# Design review: a minibinder for an archaeal flavodoxin-like domain-containing protein

Target: MTVGIVYYSRTGNTRAAAQILAEKLKKKQAAVDLIEIEAVKRPGFFTAGRAAMKQLELPVKNTDVDLGKYSSLIVGSPTWGGCCSPFVKTFFSSAKNIKGKKTALFITGGGIPDPQGKPREMMQQSLTNVGVNLSDSFLGLQMKKGSIVVGEQHIDGFVQSILEK

Starting binder: GLSRAQQVEIFKRALAAFFNGKDYDDLDEKDQRKAEKGAERLVDKIQRGEMKPEFKRVLDSPDDDSEELERRVVRAMNNNKEEMLAFIES

Here is the predicted structure of the unmutated complex.
Amino acid sequence: MTVGIVYYSRTGNTRAAAQILAEKLKKKQAAVDLIEIEAVKRPGFFTAGRAAMKQLELPVKNTDVDLGKYSSLIVGSPTWGGCCSPFVKTFFSSAKNIKGKKTALFITGGGIPDPQGKPREMMQQSLTNVGVNLSDSFLGLQMKKGSIVVGEQHIDGFVQSILEK
Amino acid sequence: GLSRAQQVEIFKRALAAFFNGKDYDDLDEKDQRKAEKGAERLVDKIQRGEMKPEFKRVLDSPDDDSEELERRVVRAMNNNKEEMLAFIES
């Protein structure tokens, strides 16, 4: 089983979460690649939230990425303005060989993740629109200085759900 | 009640969490200054009655737990996203 973890991280917390997930999967003997979405221009403090809330299209450097070799995907985003990052939608608008691919989602936040699930809904909609097979599993993590402060107890179940057939 | 400085402290952390999904302490210096200036402006608008009442109710609560107050402010921001968008565009 080969898992691709696709994520955007402005300042490192989502990257740290992706690395933690990758290590858990490798201990379960999955092959894992980390694929960081690369913004053409990193948005500023308020600009990130504005772009997410307005659902602006923001360009990425890594376009047309072929994800065909992965049996499953994990997709991660930070929370901006109570929404997910628009870079995720942009990346997947050009990604190749993703139709029907089993995909699970996670979000990170520095405070409490939105309990109404708006970032989850936005990511689910974006990924459904490009034809992935969304898992029912969703992981929300509160991050601080690259460490998980809320949500760690849900990681093993999330990882196990990705590995199941 | 909370002093203005205490209110700014809570709101700068909430802005970091809401707009960037970050703990304020994890921001670089430039972003910390933006969060702090935004918090000063937002607190002043709330005290002038220029924001939804939910924000003032958080500031008027006799709760000494700053993490709980931050969570309530972030919830207020999430409940009033259109107002927050207008705030950063003004």

Nothing here was measured; every structure and outcome is a computed prediction.

## Binder helix 2

The first candidate, K34H with A35L, probably left the binder holding the target far less tightly. Binder Lys34 and Ala35 had both rested on target Phe45. His34 lay against target Phe46 instead, and Leu35 touched both rings. Elsewhere, packing against target Lys144 and Met53 was reduced. The starting sequence remained the working design.

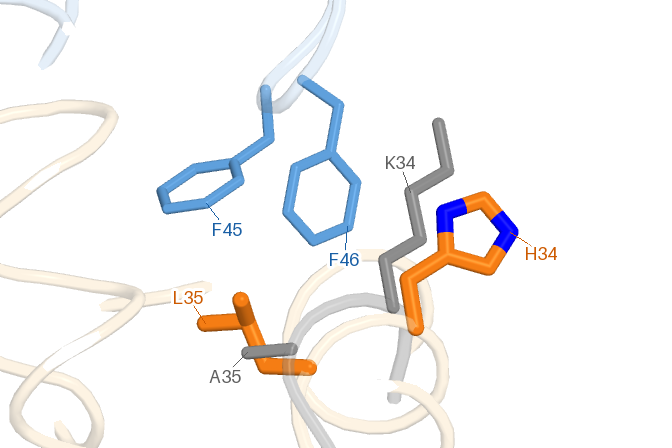
K34H and A35L beside target Phe45 and Phe46, with old side chains gray, new ones orange and target residues blue. In every panel, a dashed line is a polar contact in that particular model; only those that persist from model to model count as bonds in the text.

Predicted binding with A35L alone also worsened sharply. Leucine again reached target Phe46, but binder Lys34 came off target Phe45 and binder Arg71 off target Ile112. The larger side chain may have pushed the surrounding surfaces apart, and it was not kept.

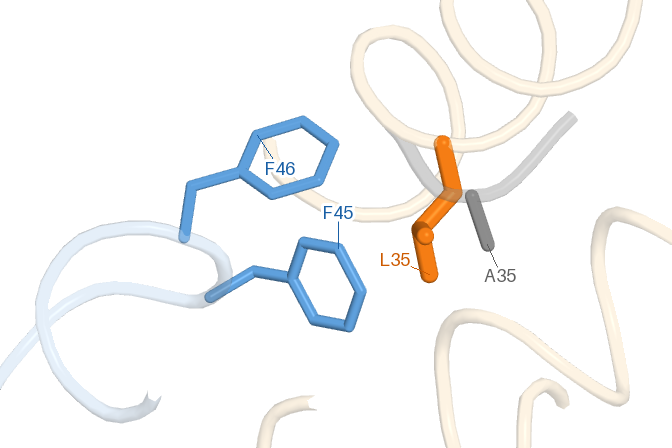
A35L with target Phe45 and Phe46.

## Binder helix 1 and the following loop

In the N20I variant, modeled recognition of the target was better. Binder Asn20 had packed against target Phe45 and hydrogen-bonded to its backbone. Isoleucine gave up that bond but lay against target Arg10, Phe45 and Trp80, suggesting that nonpolar surface was worth more between these aromatic residues. N20I entered the working design.

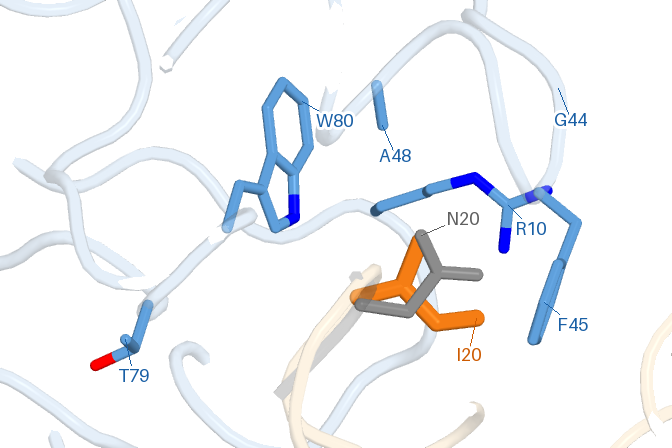
N20I among target Arg10, Phe45 and Trp80.

The modeled complex suggested that D25E loosened binding relative to the working design. Binder Asp25 had only grazed target Lys145, and the longer glutamate made no lasting contact. So small a difference did not explain the decline. Asp25 stayed.

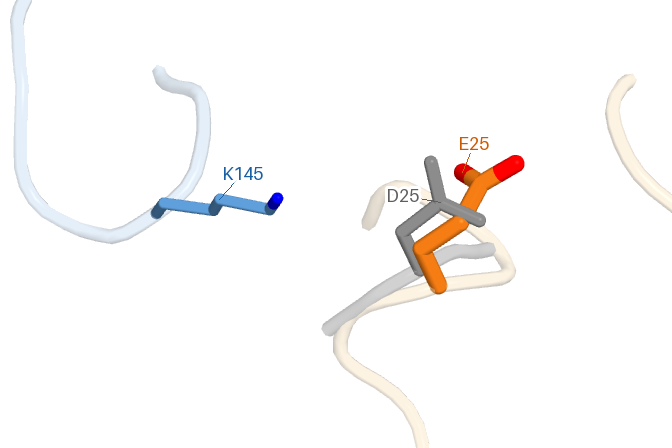
D25E near target Lys145.

For D26R with E70Y, the prediction was a decrease in binding. Binder Asp26 had leaned on target Lys145 and hydrogen-bonded to its backbone, whereas neither Arg26 nor Tyr70 engaged the target. The binder loop also lost hydrogen bonds to target Gly110 and Thr11. A positive charge near lysine may have been unfavorable, but the changes were not separated, and both were dropped.

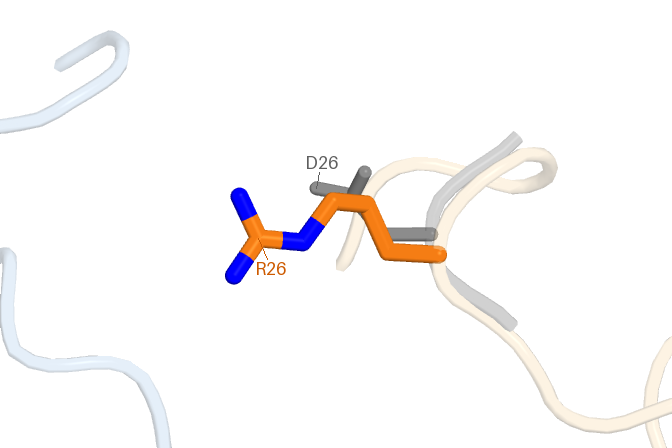
D26R, with the old binder overlaid on the new pose and no target residue near enough to draw.

## Binder helices 2, 4 and 5

A35Y with K81R probably left the binder far more weakly attached. Binder Tyr35 added target Phe46 and a hydrogen bond to the Phe45 backbone. Arg81 kept the lysine's contacts with target Met53 and Gly82, adding Lys118 and a bond to the Gly82 backbone. However, binder Ala16 and Phe19 lost their hold on Phe45. Crowding at position 35 would fit the A35L result, though this pair could not establish it. The candidate was set aside.

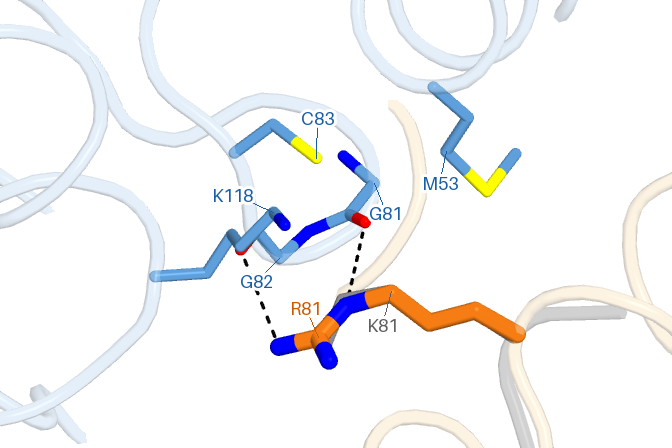
K81R with target Met53, Gly82 and Lys118.

Predicted binding with E70T improved. Neither binder Glu70 nor its replacement touched the target consistently in this comparison, and the only gain was binder Asp26 settling against target Lys144. The contacts left the benefit largely unexplained. E70T joined N20I in the working design.

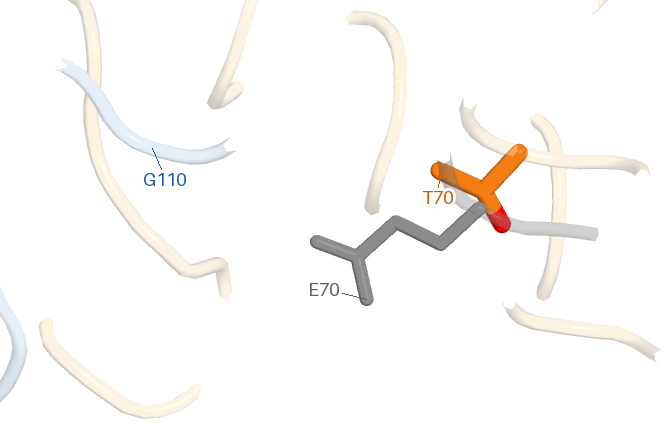
E70T near target Gly110.

In the I88V variant, computed recognition was essentially intact. Binder Ile88 had spanned target Phe46 and Arg50, while the shorter valine kept only Phe46. The reach to Arg50 therefore seemed dispensable, but with no gain, isoleucine stayed.

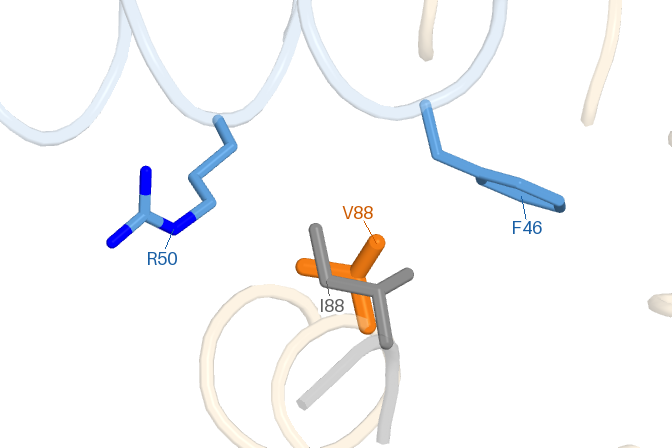
I88V with target Phe46 and Arg50.

Modeling suggested that G38I with R75T greatly loosened binding. Binder Gly38 had scarcely met target Phe46, and isoleucine pressed against it, while Thr75 lost the arginine's faint contact with target Pro113. Binder Ala16 came away from target Phe45, and binder Phe19 from Phe46. Added bulk on helix 2 may have displaced helix 1, although R75T could have contributed. Neither was kept.

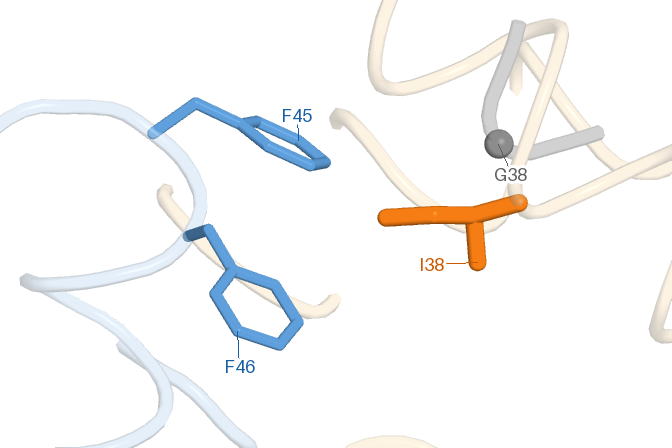
G38I beside target Phe45 and Phe46.

E89D brought no appreciable shift in predicted binding. Binder Glu89 had formed salt bridges with target Arg50 and Lys54, and the shorter aspartate reached only Arg50. One bridge apparently sufficed, and the working design kept glutamate.

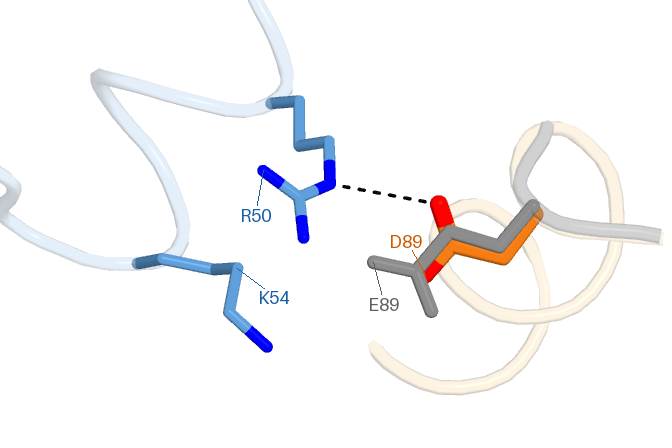
E89D with target Arg50 and Lys54.

## The binder loop and flanking helices

K22A with K81R probably left the binder gripping the target more tightly. Ala22 gave up the lysine's hydrogen bond to target Thr11 and only brushed that residue. Arg81 traded contact with target Cys83 for Lys118 and hydrogen-bonded to the backbones of target Gly81 and Gly82, a role suited to its branched guanidinium group. Binder Asp28 and Asp31 also gained salt bridges to target Arg42.

Neither change was tested alone, so the credit was shared, but the result pointed further toward A35Y as the liability in the earlier K81R pair. K22A and K81R both entered the working design.

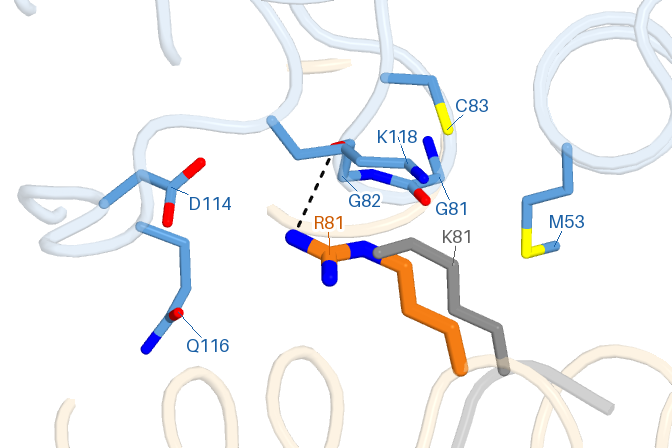
K81R with target Met53, Gly81, Gly82 and Lys118.

Predicted binding with K30E held about level. Binder residue 30 had no stable target contact with either charge, which may explain the tolerance. Binder Arg81 lost its contacts with target Gly82 while packing appeared elsewhere. The change was not adopted.

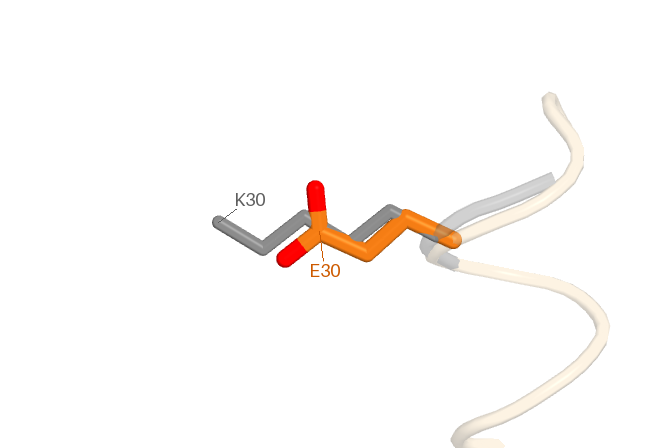
K30E, with no target residue close enough to show.

In the V43I and R71E variant, modeled recognition was much the same. Binder residue 43 stayed clear of the target, and Glu71 lay against target Ile112 as the arginine had. That contact plausibly relied on the side chain's carbon stem more than its charge. The working design was unchanged.

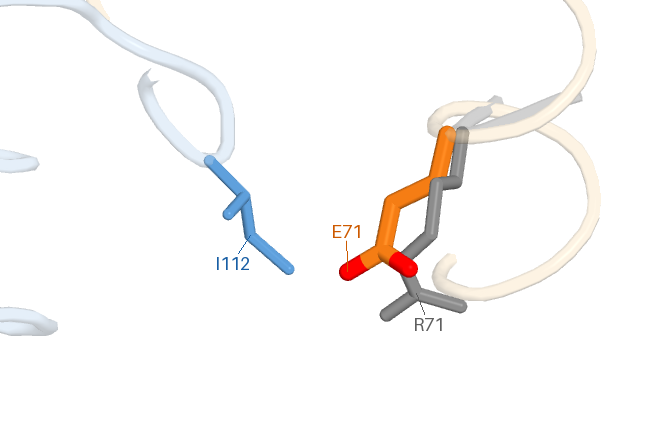
R71E against target Ile112.

## The aromatic face of the interface

The modeled complex indicated that A16M loosened binding substantially. Methionine touched target Phe45 as binder Ala16 had, but binder Leu15 and Phe19 lost that ring, and binder Asp26 lost a hydrogen bond to target Asn13. The long side chain probably acted as a wedge, and alanine stayed.

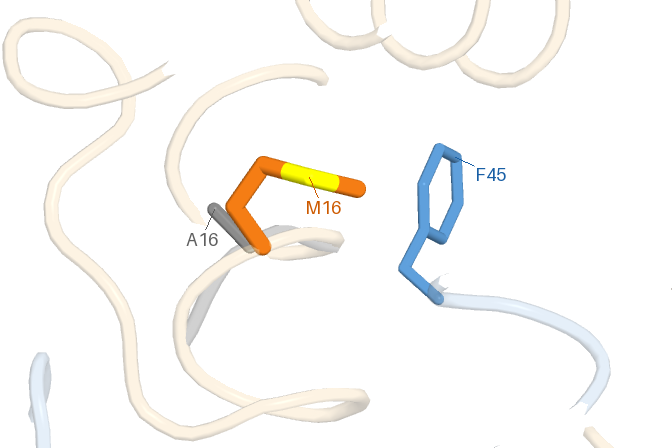
A16M against target Phe45.

For F19W, predicted binding decreased. Tryptophan preserved binder Phe19's contacts with target Phe45, Phe46 and Met53 and its backbone bond to target Gly81, and added target Gly49. Yet binder Leu15 and Ala16 left Phe45, and binder Phe18 left Met53. The larger ring seemed to cost its neighbors their fit, and it was not kept.

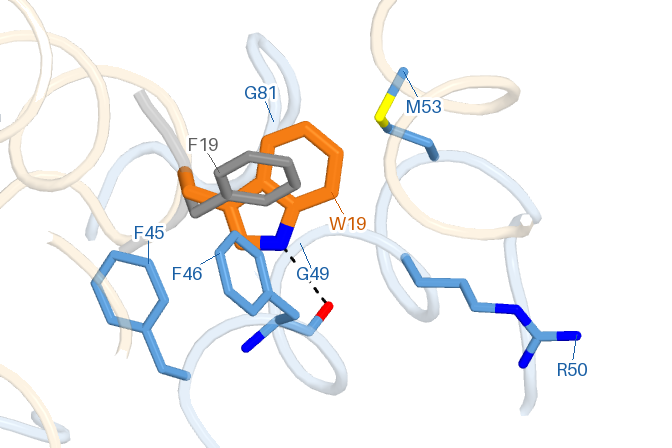
F19W among target Phe45, Phe46, Gly49 and Met53.

## What the target wants

The best design carried N20I, K22A, E70T and K81R. It was predicted to bind far better than the start, with a confidently modeled interface.

Final binder: GLSRAQQVEIFKRALAAFFIGADYDDLDEKDQRKAEKGAERLVDKIQRGEMKPEFKRVLDSPDDDSEELTRRVVRAMNNNREEMLAFIES

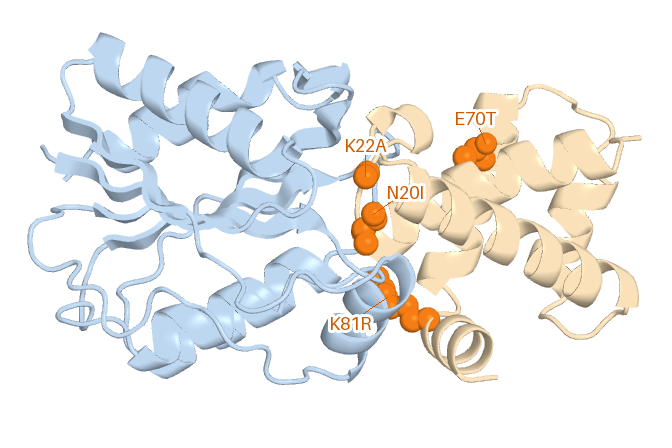
The final complex, with the target pale blue, the binder pale orange and changed side chains as orange spheres.

The predictions favored a close nonpolar fit around target Phe45, Phe46, Met53 and Trp80, built from binder Phe18, Phe19 and Ile20, with small residues at 16, 35 and probably 38. Backbone hydrogen bonds from binder residues 18, 19 and 21 to target Thr79, Gly81 and Gly110 accompanied this core.

Around it, the favored design set binder Asp23, Asp26, Asp28, Asp31 and Glu89 against the target's arginines and lysines, with Leu85 and Ile88 packing near target Arg50. Thr70 helped, as did Arg81 paired with Ala22. Binder positions 30, 43, 71, 88 and 89 tolerated the changes tried.

The predictions argued against replacing binder Asp25 with glutamate, probably against a positive charge at 26, and most strongly against extra bulk beside target Phe45 and Phe46, where larger side chains repeatedly made contacts at their neighbors' expense.